User: The target is a bacterial metallopeptidase family protein.

Target sequence: MNRTGFEKLVDQAIRELPREFRKKLSNVVVMVEASPSDELLDELEVPPGDTLFGLYEGTPLTERGFESPLYPDRIRIFQDPIEEECENEDEIKEEIKTTIVHEVAHFFGLDDDYLETLGY

Starting binder: MKELFQELIDRYAEYLGSNYIFYDDEEDREEARENAREELERYLALDDDGLEKAFKKYEEALEIYKEAVANNPEKYSLLQPVIDAFEKFKAQ

Structure prediction before any mutation:
Amino acid sequence: MNRTGFEKLVDQAIRELPREFRKKLSNVVVMVEASPSDELLDELEVPPGDTLFGLYEGTPLTERGFESPLYPDRIRIFQDPIEEECENEDEIKEEIKTTIVHEVAHFFGLDDDYLETLGY
Amino acid sequence: MKELFQELIDRYAEYLGSNYIFYDDEEDREEARENAREELERYLALDDDGLEKAFKKYEEALEIYKEAVANNPEKYSLLQPVIDAFEKFKAQ
């Protein structure tokens, strides 16, 4: 689908996330990109043949200190890998939701039991 | 310097509270504005060295904000006033 249509699905996916997750994203910019670069995949040590649907970039709470609350976290969503995995818009939106939940959970240290209580 | 930083705080709080995707209602948005103000106003108590360190992070944040506006100008239109306030503060 075109970029504008995909970005609307991203916005819908975020609106459908549990309120608790959405509040954690209040200081976040969301950027849609076509695909992860080879350099990014190598930097993150993604195995050959694998790809990346999204990435949460931020300052860990242990390193944040008091220096710059103005520094936004960033969520990058990679359109091409997600569309290749999915067959329709409903599947794409659900994959975006899963991607965001897992990236946020990993970054904030949320465990699997908690995610199961939210249906993820 | 502190007056310009106050302007930056005000514009950032306005941007943060306007992000309807992340907030359900006006009460949540107002809470976000107030939390942002409270967190950022602590910097007004810093000495010149502390403000300079915070400003260094501001320069890094500015590029991310510019990338966000470039990525989706309609969605991030309220980031432009924040960018402008950063640039005004930087010029001092």
């Amino acid at each position: 689908m075109n970029r504008t249509g995909f970005e609307k699905l991203v916005d819908q996916a975020i609106r459908e996330l549990p309120r608790e997750f959405r509040k954690k994203l209040s200081n976040v910019v969301v950027m849609v990109e076509a695909s992860p670069s080879d350099e990014l995949l190598d930097e993150l040590e993604v195995p050959p043949g694998d790809t990346l649907f999204g990435l949460y970039e931020g300052t860990p709470l242990t390193e944040r200190g008091f220096e710059s609350p103005l520094y936004p976290d960033r969520i990058r969503i990679f359109q091409d890998p997600i569309e290749e995995e999915c067959e329709n818009e409903d599947e794409i939106k659900e994959e975006i939701k899963t991607t965001i939940v897992h990236e946020v959970a990993h970054f904030f240290g949320l465990d699997d039991d908690y995610l199961e209580t939210l249906g993820y | 310097m502190k007056e310009l930083f106050q302007e930056l705080i005000d514009r950032y709080a306005e941007y943060l509270g306007s992000n309807y995707i992340f907030y359900d209602d006006e009460e949540d948005r107002e809470e976000a504005r107030e939390n942002a103000r409270e967190e950022l106003e602590r910097y007004l108590a810093l000495d010149d060295d502390g403000l300079e360190k915070a400003f260094k992070k501001y320069e890094e944040a500015l590029e991310i904000y510019k990338e966000a506006v470039a990525n989706n100008p309609e969605k991030y239109s309220l980031l432009q006033p924040v960018i402008d306030a950063f640039e005004k503060f930087k010029a001092q």

Model: All structures and binding outcomes discussed here are computed, not measured.

User: True or false: changing the binder by Phe22→Glu would favor binding.

Model: False; it is predicted to disfavor binding. In a binder loop, Phe22 rests against target Ile14, Arg22 and Leu25, whereas glutamate only grazes Arg22. A negative charge seems a poor substitute for a ring covering hydrophobic side chains. The starting binder remains the working design.

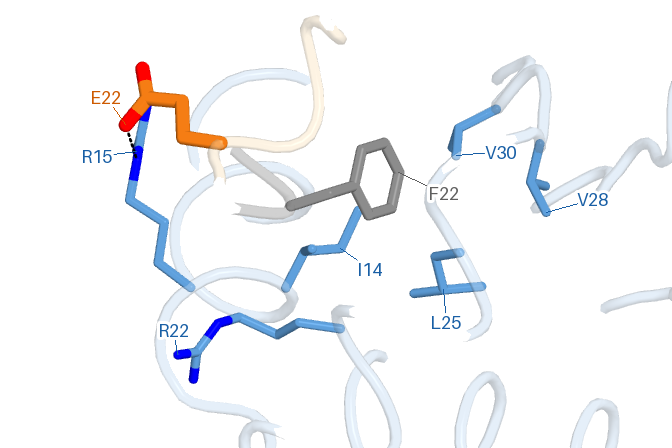
Phe22→Glu, with the old side chain gray, the new one orange and target residues, including Ile14, Arg22 and Leu25, blue. Here and below, any dashes link polar atoms that lie close in one sampled model; the discussion ignores those that don't recur across predictions.

User: Does Glu39→Met/Asn71→Met strengthen or weaken the complex?

Model: It weakens it in the prediction. On binder helix 2, Met39 meets target Pro69 and Leu70 where glutamate only brushed Pro69, but binder Leu40 loses both. On helix 3, Met71 still touches target Met31 but lacks asparagine's hydrogen bond to the target's Val32 backbone. Either change could be responsible.

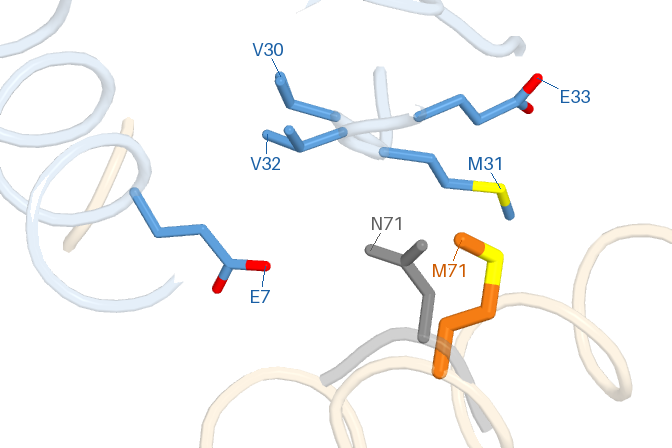
Asn71→Met beside target Met31 and Val32.

User: What's Tyr23→Asn/Asn71→Arg likely to do to binding?

Model: Likely diminish it. The binder's loop residue Tyr23 lies against target Ser26, which asparagine hardly reaches. Arg71 preserves the bond to the target's Val32 backbone but brings its positive charge near target Arg3. Lost packing and repulsion may both contribute.

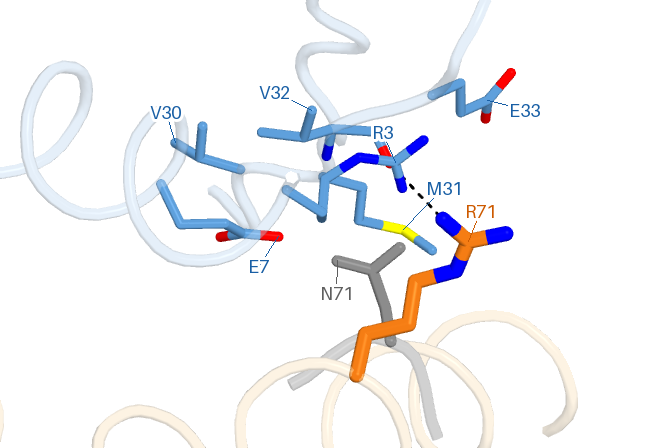
Asn71→Arg with target Arg3, Glu7 and Val32.

User: How does Ile21→Lys change affinity?

Model: It probably lowers it, by the prediction. Both side chains reach from the binder loop to target Asp11 and Ile14, so the local contacts don't explain the drop, though hydrophobic isoleucine may suit Ile14 better. Elsewhere, binder Ile64 and Ala68 lose contact with target Tyr71 and Val29, respectively.

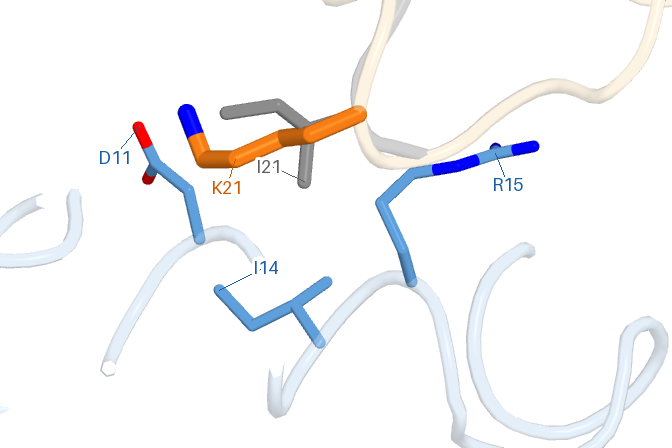
Ile21→Lys near target Asp11, Ile14 and Arg15.

User: True or false: relative to the working design, Lys57→Leu would favor binding.

Model: False; predicted binding is about the same. Lys57, on binder helix 3, touches target Ser68 and Tyr71, while leucine touches target Phe66 instead. The exchange appears even, and lysine stays.

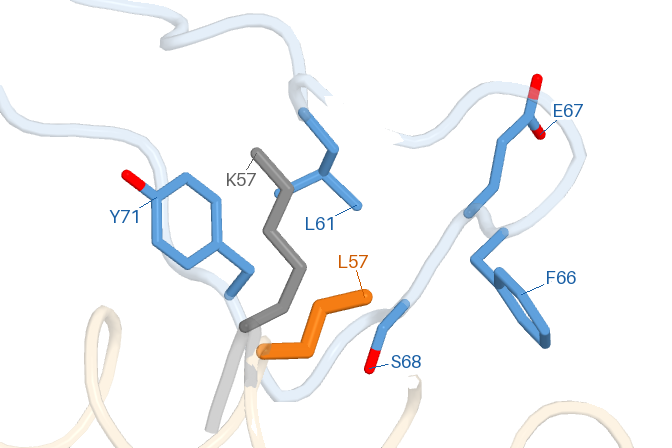
Lys57→Leu with target Phe66, Ser68 and Tyr71.

User: Does Glu39→Met/Leu79→His strengthen or weaken the complex?

Model: It is predicted to weaken it greatly. Beforehand, binder Glu39 grazes target Pro69, and Leu79 on helix 4 has no stable target contact. Afterward, the binder cannot be placed reliably, so there are no new contacts to interpret. A polar histidine might disturb the binder's own core, but this round doesn't isolate it.

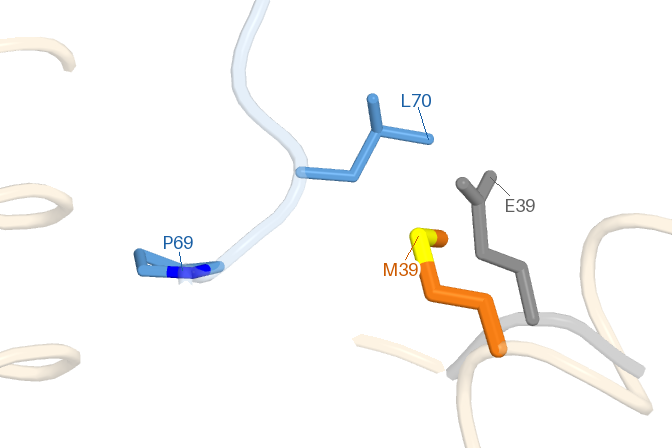
Glu39→Met with target Pro69 and Leu70.

User: What's Tyr43→Phe/Phe86→Gln likely to do to binding?

Model: It is expected to diminish it. Tyr43, on binder helix 2, hydrogen-bonds to the target backbone at Phe66, Glu67 and Ser68. Phenylalanine lacks the hydroxyl and simply leans on Phe66. Position 86, on binder helix 4, has no settled target contact either way, though glutamine there could affect the fold and share the blame.

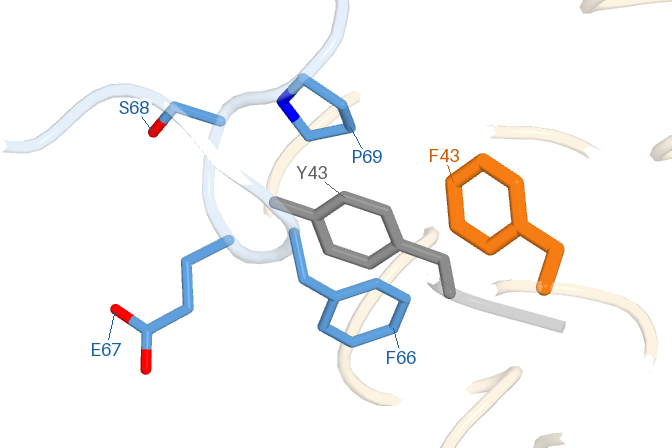
Tyr43→Phe beside target Phe66, Glu67, Ser68 and Pro69.

User: How does Asp24→Thr change affinity?

Model: It lowers predicted affinity. Asp24, in the binder loop, forms salt bridges with target Arg15, Arg19 and Arg22. Neutral threonine offers only a hydrogen bond to Arg22, which suggests that this positive patch prefers a negative partner.

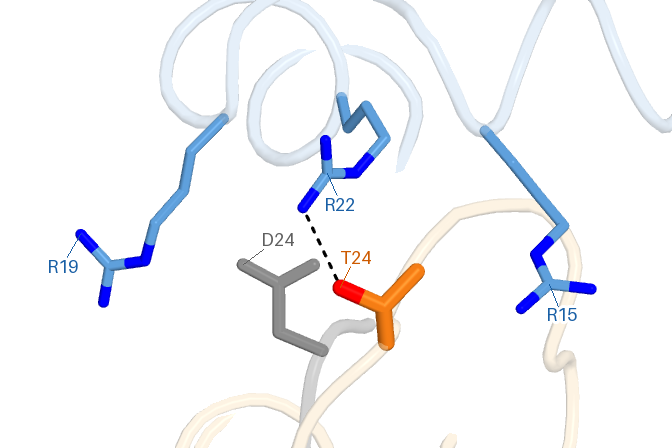
Asp24→Thr with target Arg15, Arg19 and Arg22.

User: True or false: Asp24→Ser would favor binding.

Model: False; it would disfavor binding, as modelled. Serine gives up the same salt bridges and scarcely reaches target Arg22. With both small hydroxyl side chains falling short, aspartate's charge looks like the useful feature.

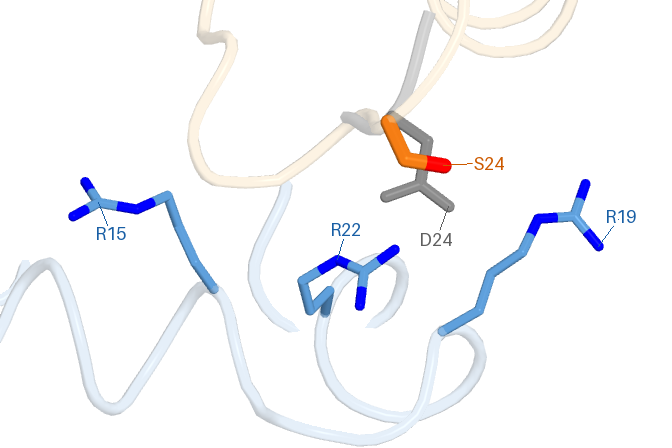
Asp24→Ser with target Arg15, Arg19 and Arg22.

User: Does Tyr58→Gln/Pro73→Ala strengthen or weaken the complex?

Model: It strengthens the modelled complex. Tyr58, on binder helix 3, only brushes target Ser68, and glutamine makes no lasting contact. Neither does binder loop position 73, before or after. Elsewhere, binder Tyr20 settles against target Leu25 and Ser26 and hydrogen-bonds to the Leu25 backbone, while binder Tyr23 leaves Ser26. The benefit may be an indirect shift in fit, attributable to neither change alone. Both enter the working design.

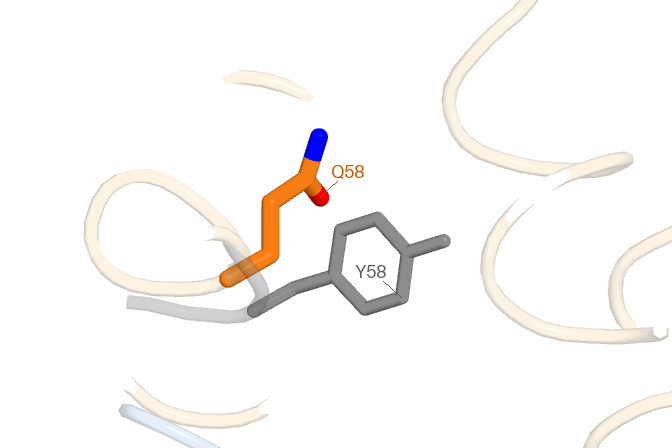
Tyr58→Gln, with no target residue close enough to draw.

User: What's Asn71→Gln likely to do to binding?

Model: Likely diminish it. The longer amide retains the contact with target Met31 and the bond to the Val32 backbone, and also reaches target Glu7. However, binder Tyr20 loses its hold on target Leu25 and Ser26. Extra length here may shift the binder at the expense of that loop.

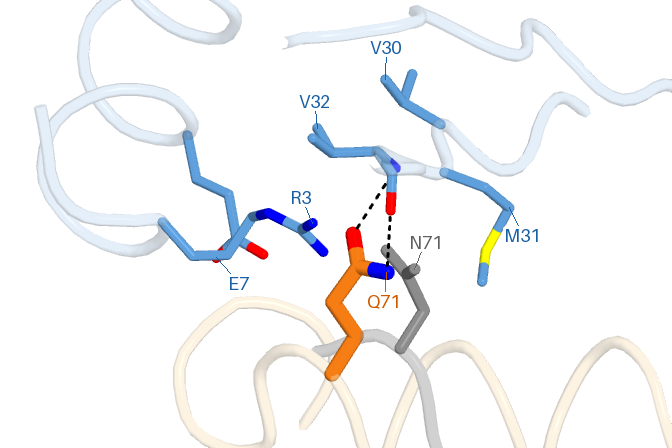
Asn71→Gln near target Glu7, Met31 and Val32.

User: How does Glu60→Leu/Ile64→Trp change affinity?

Model: It is expected to lower it. On binder helix 3, Glu60 hydrogen-bonds to target Tyr71, and Ile64 sits against target Tyr71 and Pro72. Leu60 has no steady partner, while bulky Trp64 spreads across target Glu57, Pro72, Asp73 and Arg74. Both positions thus leave Tyr71, and binder Tyr20 loses target Leu25. The large ring may alter the fit, though its effect isn't isolated.

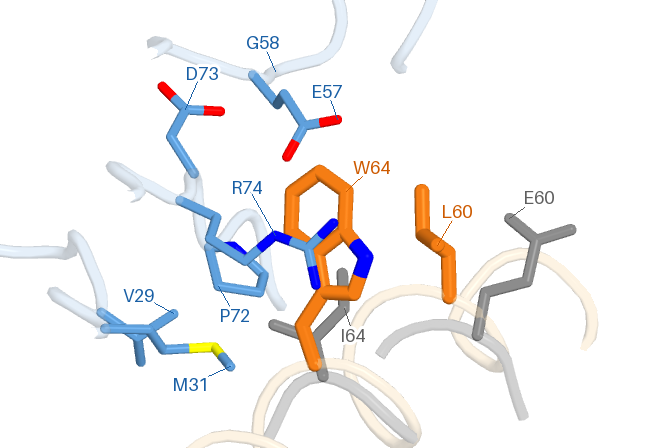
Glu60→Leu/Ile64→Trp with target Glu57, Pro72, Asp73 and Arg74.

User: True or false: Glu60→Gly would favor binding.

Model: True, according to the prediction. Glycine gives up glutamate's hydrogen bond to target Tyr71 and only skims that residue, while binder Gln58 gains a hydrogen bond to the target's Leu70 backbone. Removing the side chain may let helix 3 settle differently, but the contacts explain this only partly, since binder Lys57 and Tyr65 lose some interactions. Gly60 joins Gln58 and Ala73 in the working design.

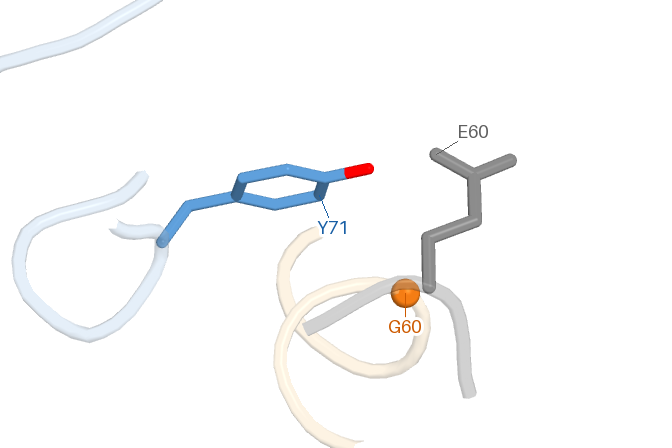
Glu60→Gly beside target Tyr71.

User: Does Ala68→Leu strengthen or weaken the complex?

Model: It sharply weakens the predicted complex. Ala68, on binder helix 3, sits against Val29 in a target strand. Leucine reaches target Met31 as well, but binder Tyr20 comes away from target Leu25 and Ser26. The larger side chain plausibly acts as a wedge where helix and strand need to lie close.

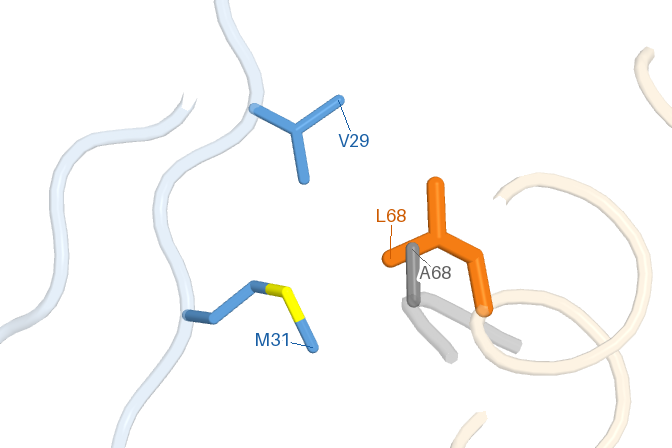
Ala68→Leu with target Val29 and Met31.

User: What's Ile21→Arg likely to do to binding?

Model: Likely diminish it. Arginine gains a salt bridge with target Asp11 but abandons isoleucine's contact with target Ile14, and binder Tyr20 again loses target Leu25. Together with the lysine result, this suggests that a compact hydrophobic residue serves better here than a long positive one.

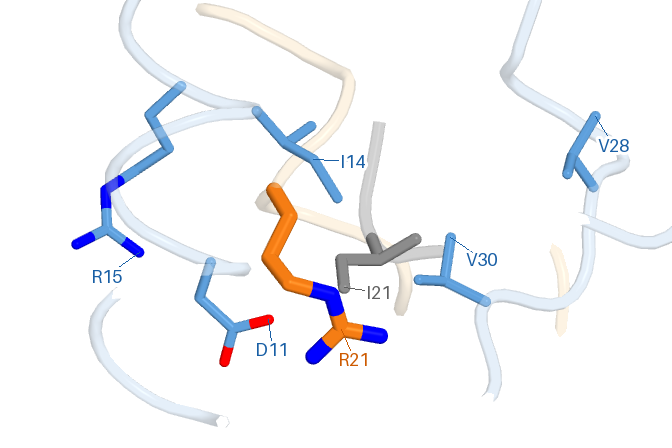
Ile21→Arg near target Asp11, Ile14 and Arg15.

User: How does Arg42→Phe change affinity?

Model: It leaves computed affinity about unchanged. Arg42, on binder helix 2, just skims target Glu67, and phenylalanine finds no consistent partner. The position seems peripheral, and arginine stays.

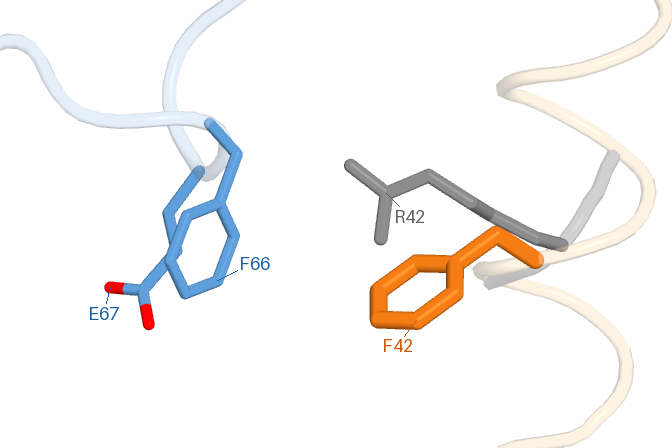
Arg42→Phe with target Phe66 and Glu67.

User: True or false: Leu8→Ser would favor binding.

Model: False; it is predicted to disfavor binding strongly. Leu8, on binder helix 1, nestles against target Leu70, and small, polar serine loses that contact. Binder Tyr12 also loses its hydrogen bond to the target's Pro69 backbone. Leucine probably helps form a hydrophobic seat for this target loop.

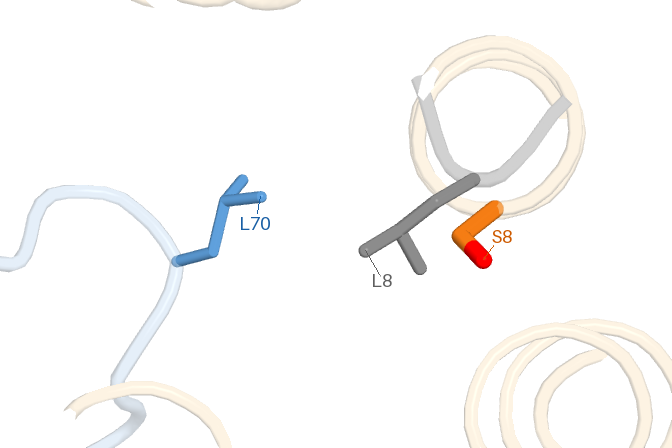
Leu8→Ser with target Leu70.

User: Does Tyr20→Gly/Arg42→Pro strengthen or weaken the complex?

Model: It weakens it, as computed. In the working design, loop residue Tyr20 lies along target Leu25 through Val28, hydrogen-bonding to the backbone of Leu25, Asn27 and Val28. Glycine loses all this and merely grazes target Arg15, while binder Phe22 also sheds contacts. Pro42 has no stable target contact but could distort helix 2, so both changes may matter.

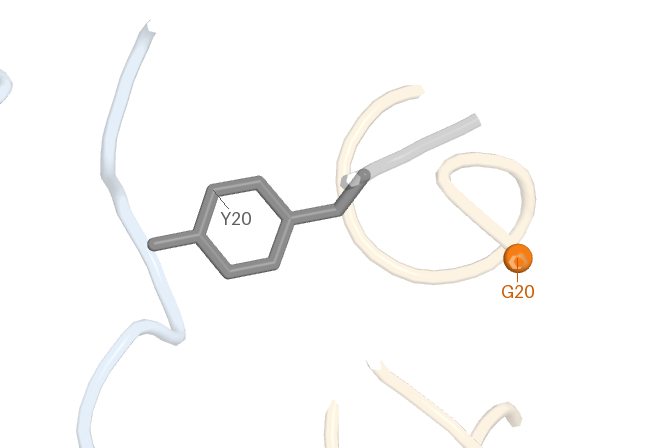
Tyr20→Gly, with the old binder laid onto the new pose and no target residue close enough to draw.

User: Which design comes out best overall?

Model: The one carrying Tyr58→Gln/Glu60→Gly/Pro73→Ala. It is predicted to bind far better than the starting binder, and its interface is modelled with confidence.

Final sequence: MKELFQELIDRYAEYLGSNYIFYDDEEDREEARENAREELERYLALDDDGLEKAFKKQEGALEIYKEAVANNAEKYSLLQPVIDAFEKFKAQ

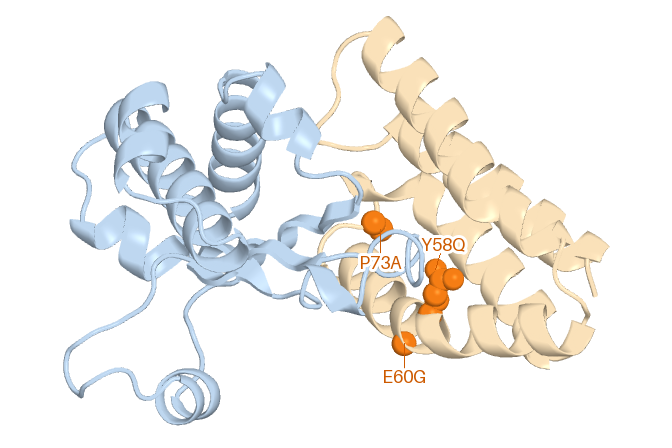
The whole final complex, with the target pale blue, the binder pale orange and Tyr58→Gln/Glu60→Gly/Pro73→Ala marked by orange spheres.

User: What does this target want from a binder?

Model: The predictions favor covering three areas. At the target's Pro69 to Pro72 loop, they favor hydrophobic side chains around Leu70, notably binder Leu8, accompanied by Tyr12, Leu40 and Phe86. Binder Gln58 and Tyr65 add hydrogen bonds to the Leu70 backbone. Glycine is preferred at binder position 60, while Gln58 and Ala73 are supported only as a pair.

Along the target's Val29 to Val32 strand, they favor a small Ala68 and the short amide of Asn71 on the binder, with Tyr76 supplying another bond to the target backbone.

Around target Ile14 and Leu25, they favor a binder loop with hydrophobic Ile21 and aromatic Phe22, plus a negative Asp24 facing target Arg22. Binder Tyr20 also looks valuable, since its contacts recede in several designs with weaker predicted binding, although it is never changed alone.

The predictions argue against charged residues at binder positions 21 and 22, a neutral residue at 24, a small polar one at 8, and extra bulk at 68 or 71. New local contacts can come with losses across the interface, so a larger side chain is no assurance of a better fit.